Client: The target is a TonB C-terminal domain-containing protein from Henriciella.

Target sequence: MRRLVLSAAFAATAGIAAATPEDRDAQPINPPVPSYPIEAAMMNMPGACFVRFDVDVEGLPVNITATCTDAIFCSESKRAISRVFFAPKIVDGEPVMRTDVVYPLEYQLQVWDPELQRNVPKATRADAEQLPCEPVAVS

Starting minibinder: MEEPEFFIVYFKINLDFFEEDLDYDIDLIIEQMLEANADLGDYEILEIGVDIEDNYLHLRLKLKPKEQ

The predicted pose of the binder on its target:
Amino acid sequence: MRRLVLSAAFAATAGIAAATPEDRDAQPINPPVPSYPIEAAMMNMPGACFVRFDVDVEGLPVNITATCTDAIFCSESKRAISRVFFAPKIVDGEPVMRTDVVYPLEYQLQVWDPELQRNVPKATRADAEQLPCEPVAVS
Amino acid sequence: MEEPEFFIVYFKINLDFFEEDLDYDIDLIIEQMLEANADLGDYEILEIGVDIEDNYLHLRLKLKPKEQ
């Protein structure tokens, strides 16, 4: 028999390369959405945290820890990250754990300025020290 | 100084962690803001703002004291 009509059609079955997922890092599907601690807002206290975590093969954050400029932001920052879903890291077509993600969170306010008759932003200083949210062993 | 009628609190989310072509669902973000801020004690949400500018996602809440 003559015409191998197969050449194009069965190459389409080999089109797996077009459907094969490329290697990728873990990618957040939704942003973290923190709540502002009311006590900090009443004090006009801005803040910043770094939240550290791993992303498991199902795309969930695990092993969540943080450092913050004030302990008042610790619980909320970790909670906000715990609600983020990720597309998992892919290596050779397989989901794998992604370790050591560091995600910054900033808590800012706008404070009324009676001289300017407007709200002006208030943010944490870039060089503000952050302290661990988790207890550490004392040696 | 007189007490303000409302607070404006503000979050900056660095988009460098997101892929450039990630499609942001603004309605979902607003729902998450409402969920995260469901219990503000003596305050309530007056306004919500969501903007994307300078490679940041800007989330704003205007909070007003509840009626006494």
């Amino acid at each position: 028999m003559r015409r191998l009509v197969l050449s194009a059609a069965f190459a389409a079955t080999a089109g797996i390369a077009a459907a094969t997922p490329e290697d990728r890092d873990a990618q957040p599907i939704n942003p973290p959405v923190p709540s502002y601690p009311i006590e900090a807002a009443m004090m006009n206290m801005p803040g910043a945290c770094f939240v550290r975590f791993d992303v498991d093969v199902e795309g969930l954050p695990v092993n969540i820890t943080a450092t913050c400029t004030d302990a008042i932001f610790c619980s909320e920052s970790k909670r906000a990250i715990s609600r983020v879903f990720f597309a998992p890291k892919i290596v050779d077509g397989e989901p794998v754990m992604r370790t050591d993600v560091v995600y910054p969170l900033e808590y800012q306010l706008q404070v009324w300025d009676p001289e300017l008759q407007r709200n002006v932003p208030k943010a944490t200083r870039a060089d503000a020290e952050q302290l661990p949210c988790e207890p550490v062993a004392v040696s | 100084m007189e007490e303000p009628e409302f607070f404006i609190v503000y979050f900056k989310i660095n988009l460098d962690f997101f892929e450039e072509d990630l499609d942001y669902d603004i309605d979902l973000i607003i729902e998450q803001m409402l969920e995260a801020n469901a219990d503000l004690g003596d305050y309530e949400i007056l306004e919500i703002g969501v903007d994307i500018e300078d490679n940041y996602l800007h989330l704003r809440l205007k909070l007003k004291p509840k009626e006494q």

Consultant: All the structures and binding outcomes here come from computation, and none is measured.

Client: What does asparagine in place of the binder's Leu40 do?

Consultant: It is predicted to bind far better and becomes the running best. This loop leucine only grazes the target's Ser35 and Ile38, and asparagine has no lasting contact, but the binder settles differently. Its Ile13 gains target Pro31, Phe18 gains target Ile29, and Asn37 hydrogen-bonds to the backbone of target Pro34, while contacts with target Ser35, Tyr103 and Tyr107 are lost from Phe11 and Ile13. The benefit probably comes from this repositioning.

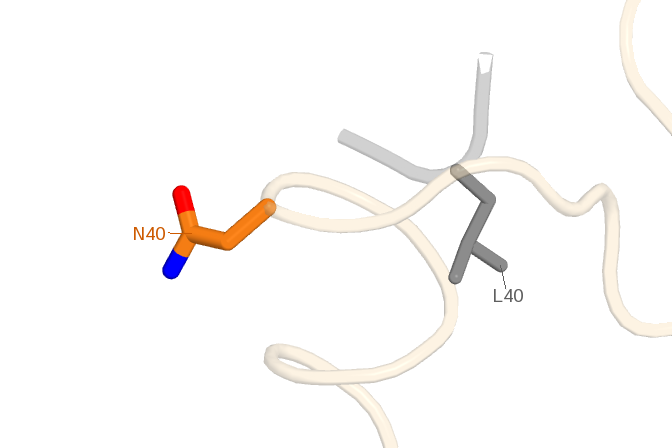
Asparagine (orange) in place of Leu40 (gray), with the old binder laid onto the new pose; target residues, blue in close-ups, are too distant to appear. Only one of the repeated predictions is pictured each time, with dashes for its possible hydrogen bonds; the text counts only contacts that most of the models share.

Client: And glycine in place of Arg60, in the binder's third strand?

Consultant: That is predicted to be harmless, with no real gain, so the running best stands. Arginine only brushes the target's Gln110, so there seems little to lose when glycine gives up the contact.

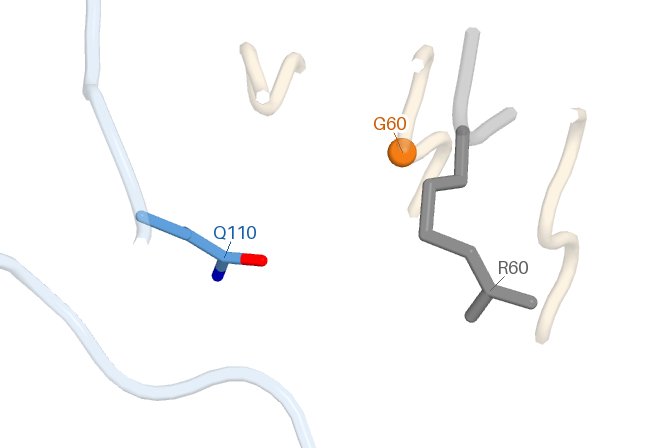
Glycine in place of Arg60, with target Gln110.

Client: What about leucine in place of Asn37, in the binder's helix?

Consultant: The calculation strongly disfavors it. Asparagine hydrogen-bonds to the target's Ser35 and the backbone of its Pro34 and Tyr36. Leucine, similar in size but nonpolar, merely skims Ser35. The binder shifts, and its Ala36 loses a backbone bond to Ser35. The polar amide appears to be an anchor.

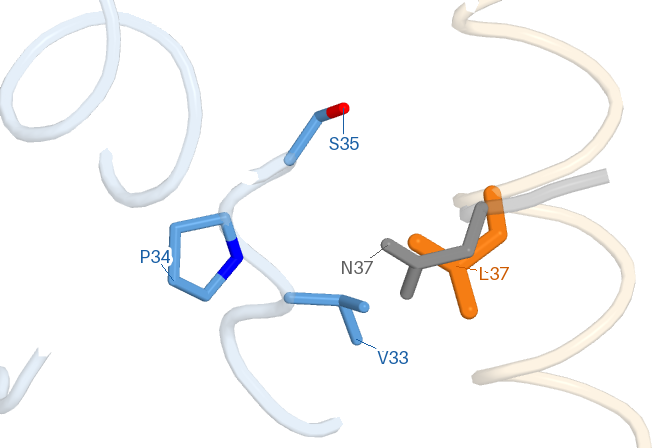
Leucine in place of Asn37, with the old binder laid onto the new pose, beside target Val33, Pro34 and Ser35.

Client: How does isoleucine in place of Val9, in the binder's first strand, fare?

Consultant: It is predicted to bind far worse. Either residue rests against the target's Tyr36, but the binder's Phe11 now loses that ring and Asn37 loses its bond to target Ser35, although Ile8 gains target Asn119. The extra methyl group may crowd a snug site.

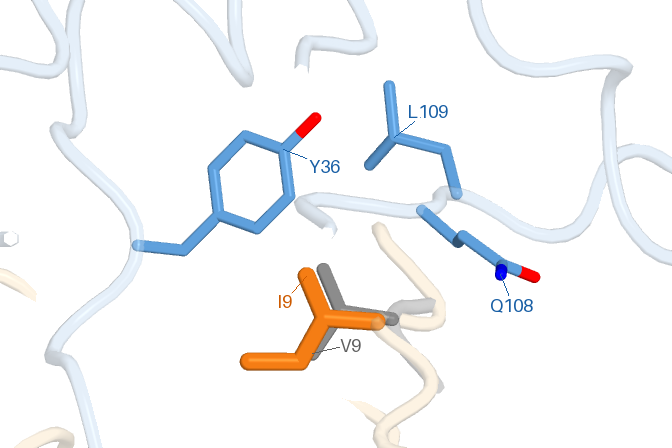
Isoleucine in place of Val9, with target Tyr36, Gln108 and Leu109.

Client: And methionine in place of Ala36, in the binder's helix?

Consultant: This replacement is predicted to be harmful. Alanine sits against the target's Val33 and bonds through its backbone to Ser35, whereas methionine reaches target Arg83. The binder moves, separating Phe11 from target Tyr36 and breaking Asn37's bond to target Pro34. A long side chain seems to unsettle its neighbors.

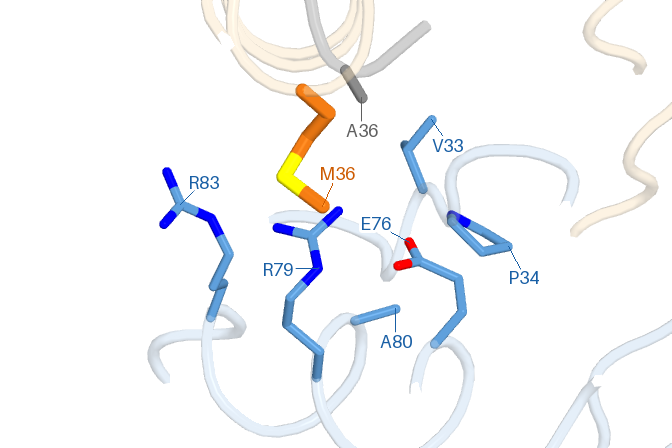
Methionine in place of Ala36, with target residues including Val33, Pro34 and Arg83.

Client: What of tyrosine in place of Gln32, in the same helix?

Consultant: Predicted binding is about the same, so glutamine stays. Tyrosine lies more fully against the target's Val33, which glutamine only grazes, but added contact need not bring a benefit.

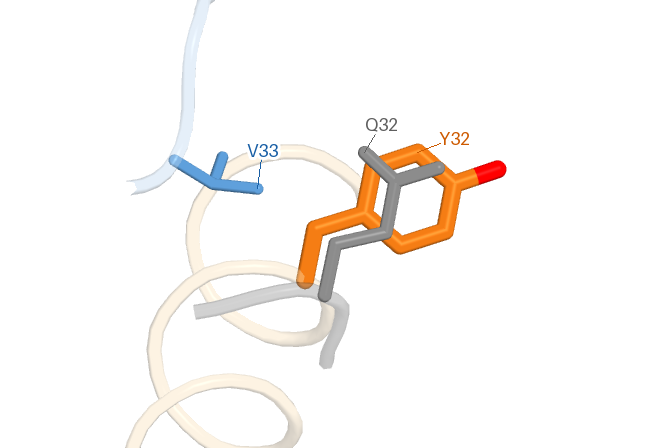
Tyrosine in place of Gln32, with target Val33.

Client: And lysine in place of the binder's loop residue Asp42?

Consultant: It is disfavored by the calculation. Aspartate nestles against the target's Ile38, while lysine hardly reaches it. The looser fit may be responsible, though the replacement also reverses a charge.

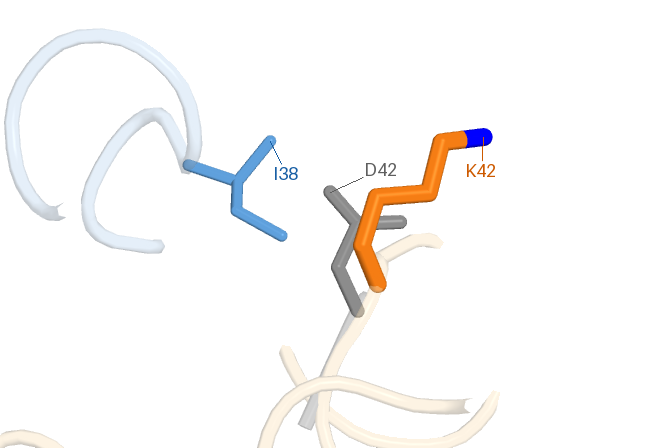
Lysine in place of Asp42, with target Ile38.

Client: What happens with asparagine in place of Phe18, in a binder loop?

Consultant: It is predicted to be helpful and joins the running best. Phenylalanine lies along the target's Ile29, Asn30 and Pro31; asparagine instead hydrogen-bonds to target Asp25. The binder's Glu20 now bonds to target Gln27, Leu22 meets target Pro28, and Tyr24 covers target Ile29, though Ala36 leaves target Val33. Giving up one ring apparently lets more of the loop engage.

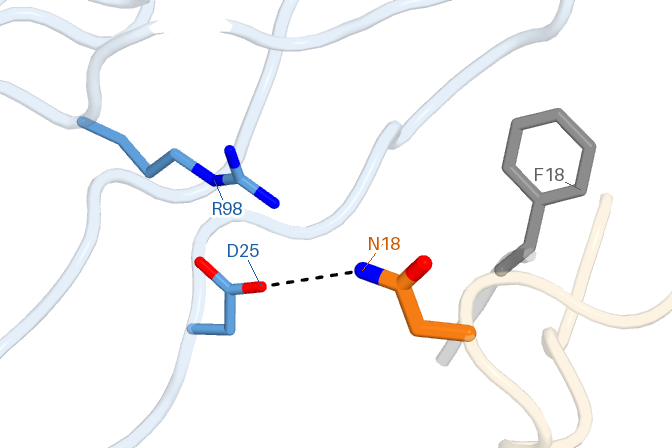
Asparagine in place of Phe18, with the old binder laid onto the new pose, beside target Asp25 and Arg98.

Client: How about valine in place of the binder's Tyr10, together with tyrosine in place of Leu28?

Consultant: The calculation favors the pair, and both enter the running best. Valine, well suited to strands, keeps the backbone hydrogen bond to target Gln108 and the contact with Gln110, but lacks tyrosine's packing against Gln108. Helix position 28 has no stable target contact either way. The binder's Met33 gains target Pro34, while Ala36 loses its bond to target Ser35 and Arg60 leaves target Asn119. Neither replacement can be credited alone.

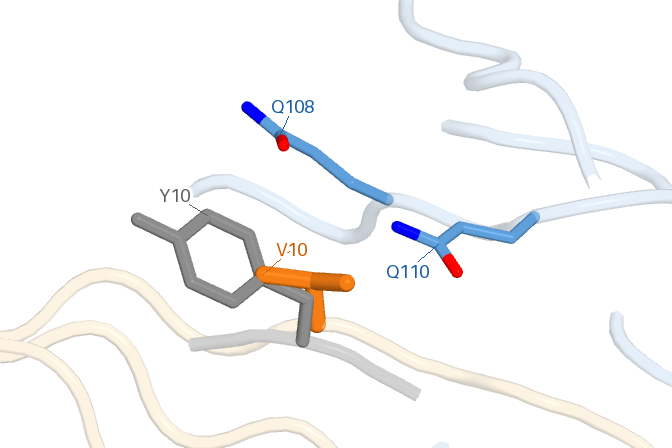
Valine in place of Tyr10, with target Gln108 and Gln110.

Client: And alanine in place of Asp27 with glutamate in place of Gln32, both in the binder's helix?

Consultant: Together they are predicted to bind worse. Position 27 stays clear of the target, and position 32 keeps touching target Val33. The binder's Asn18 loses its bond to target Asp25, but the local contacts do not explain why.

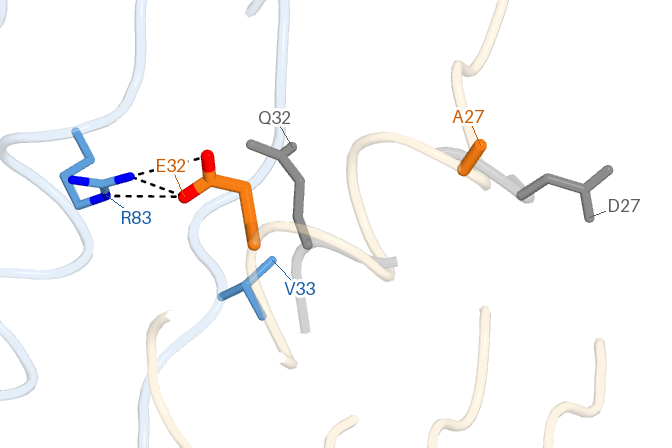
Glutamate in place of Gln32 and alanine in place of Asp27, with target Val33 and Arg83.

Client: What about a round with tyrosine in place of the binder's Phe17 and lysine in place of Ala36?

Consultant: That is predicted to be very harmful. In the loop, phenylalanine touches the target's Gln27, Pro28 and Val101, while tyrosine touches Pro28 and Tyr103. Alanine only skims target residues 33 to 35, but lysine presses against Ser35 and Arg79, bringing two positive charges together. The binder's Asn18 and Leu22 also lose their partners. Repulsion is plausible, but this round cannot separate the replacements.

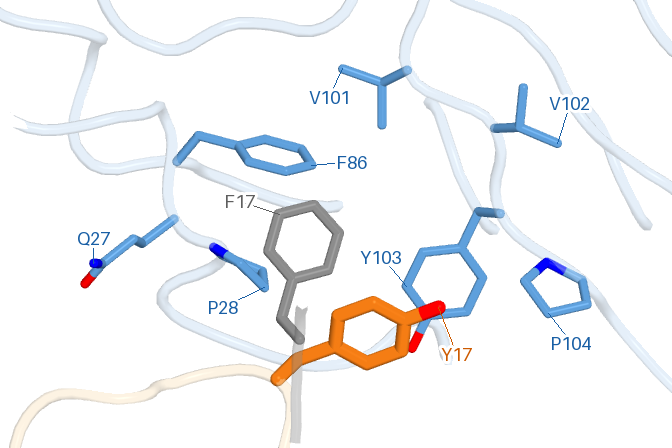
Tyrosine in place of Phe17, with target residues including Gln27, Pro28, Val101 and Tyr103.

Client: And isoleucine in place of the binder's own Asp25?

Consultant: Predicted binding is far worse. This loop aspartate has no stable target contact, whereas isoleucine finds target Pro31. The binder shifts and its first strand gains contacts, but Asn18, Leu22 and Tyr24 let go of the target's Asp25, Pro28 and Ile29. The new hydrophobic contact seems to come at the loop's expense.

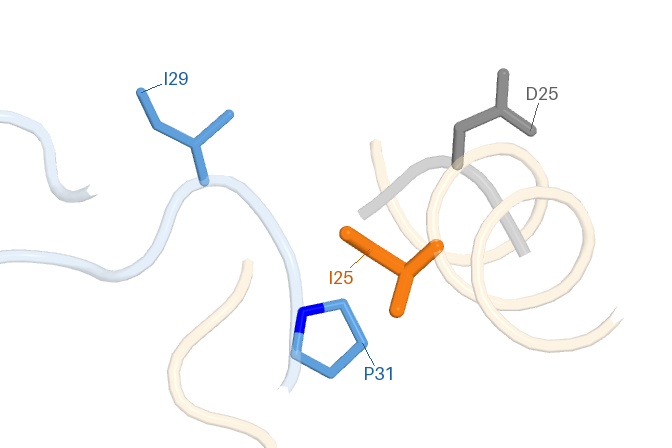
Isoleucine in place of binder Asp25, with target Ile29 and Pro31.

Client: What about isoleucine in place of Val9 plus tyrosine in place of Ile13, along the binder's first strand?

Consultant: The pair is strongly disfavored by the calculation. Position 9 still touches target Tyr36, and tyrosine keeps Ile13's contact with target Pro31 while adding a bond to the Pro32 backbone. Yet the same loop contacts of Asn18, Leu22 and Tyr24 disappear. Isoleucine at 9 fares badly alone in an earlier round, so tyrosine need not be at fault.

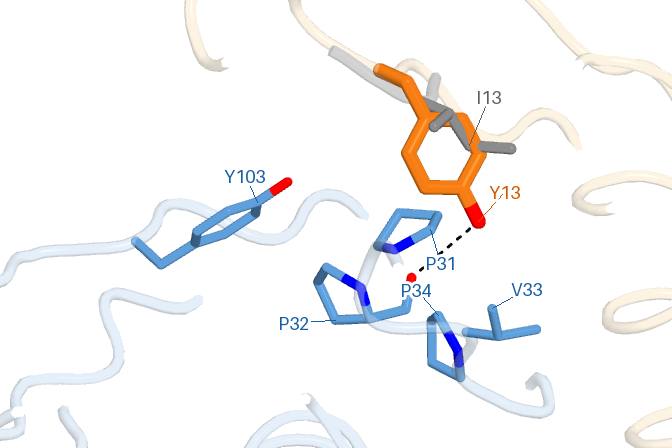
Tyrosine in place of Ile13, with target residues including Pro31, Pro32 and Tyr103.

Client: And lysine in place of the binder's Ala36 by itself?

Consultant: It is predicted to bind far worse. Alanine's light contacts give way to a positive charge near the target's Arg79 and Arg83, and the binder's Asn18 and Leu22 again lose their partners. Lysine thus suffices for a large setback. Considering methionine too, bulk is probably unwelcome here, with repulsion adding to the cost.

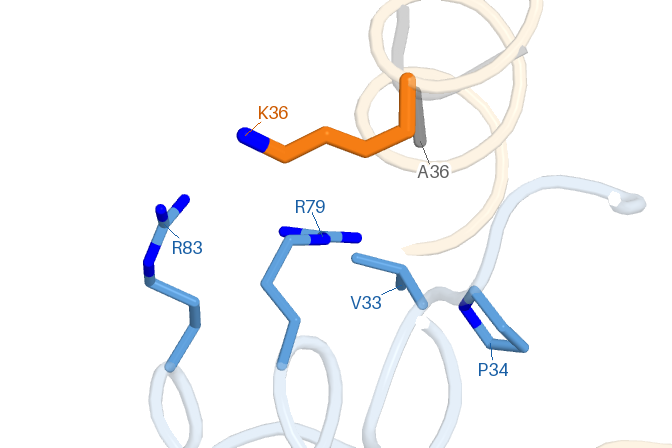
Lysine in place of Ala36, with target Val33, Pro34, Arg79 and Arg83.

Client: How does tyrosine in place of the binder's Asp42 do?

Consultant: The calculation disfavors it heavily. Tyrosine touches the target's Ile38 as aspartate does, but the binder's Pro65 loses its contact there. Since lysine also fares poorly, this spot may need a short or acidic side chain.

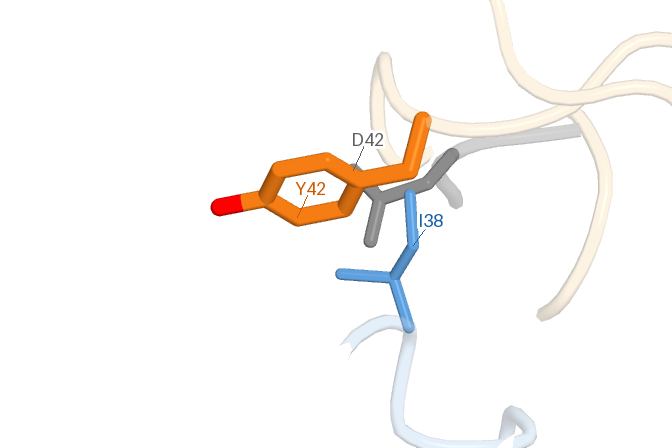
Tyrosine in place of Asp42, with target Ile38.

Client: What of isoleucine in place of the binder's Val10 with histidine in place of Tyr43?

Consultant: They are predicted to be very harmful, leaving no reliable bound arrangement. In the running best, Val10 pairs with the backbone of target Gln108, while Tyr43, in the second strand, lies against target Tyr36 and Ile38 and hydrogen-bonds to their backbone. Histidine may be too short to do likewise, but either replacement could be responsible.

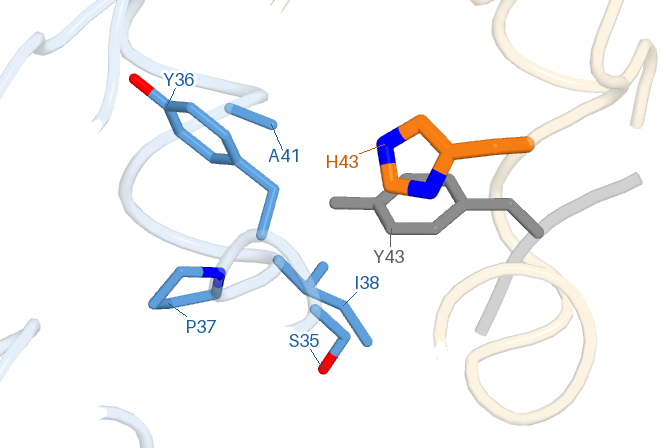
Histidine in place of Tyr43, with target residues including Tyr36, Pro37 and Ile38.

Client: And lysine in place of Phe11, in the binder's first strand?

Consultant: It is predicted to bind far worse. Phenylalanine fits against the rings of the target's Pro34 and Tyr36, and with lysine the binder cannot be placed with confidence. A flexible, charged side chain presumably suits that nonpolar surface poorly.

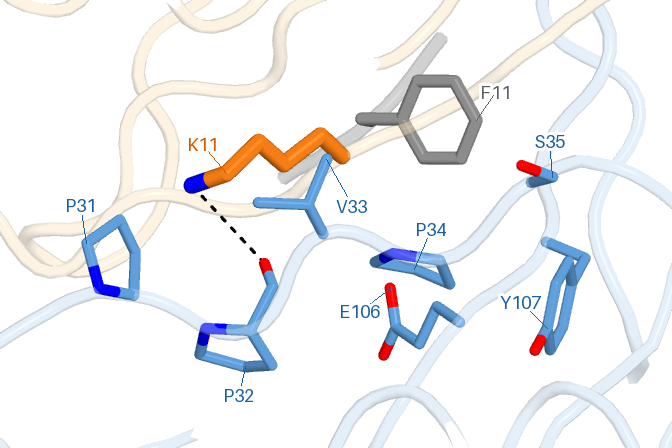
Lysine in place of Phe11, with target residues including Pro34, Ser35 and Tyr107.

Client: Which design is best overall?

Consultant: The one from round nine, carrying Val10, Asn18, Tyr28 and Asn40. It is predicted to bind far better than the start, with a confidently modelled interface.

Its sequence: MEEPEFFIVVFKINLDFNEEDLDYDIDYIIEQMLEANADNGDYEILEIGVDIEDNYLHLRLKLKPKEQ

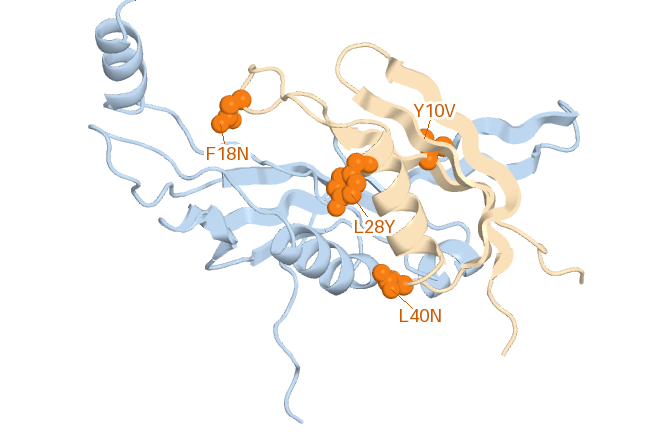
The whole final complex, with the target pale blue, the binder pale orange and side chains that differ from the start as orange spheres.

Client: So what does this target want from a binder?

Consultant: The predictions favor a strand whose positions 8 and 10 pair with the backbone of target Gln110 and Gln108. It should offer a compact valine at 9 to target Tyr36, a ring at 11 to Pro34 and Tyr36, and a nonpolar residue at 13 to Pro31. They also favor side chains that hydrogen-bond to the target's backbone, most clearly the binder's Asn37 and probably Tyr43. In the loop, a polar Asn18 facing target Asp25 is preferred, with Phe17, Leu22 and Tyr24 covering target residues 27 to 31.

Elsewhere in the binder, the predictions favor asparagine over leucine at 40, a small residue at 36 and aspartate at 42, while tolerating tyrosine at 32 and glycine at 60. They disfavor extra bulk at 9, 36 or 42, lysine at 11, positive charge near target Arg79 and Arg83, and hydrophobic replacements at binder positions 25 or 37 that cost existing hydrogen bonds.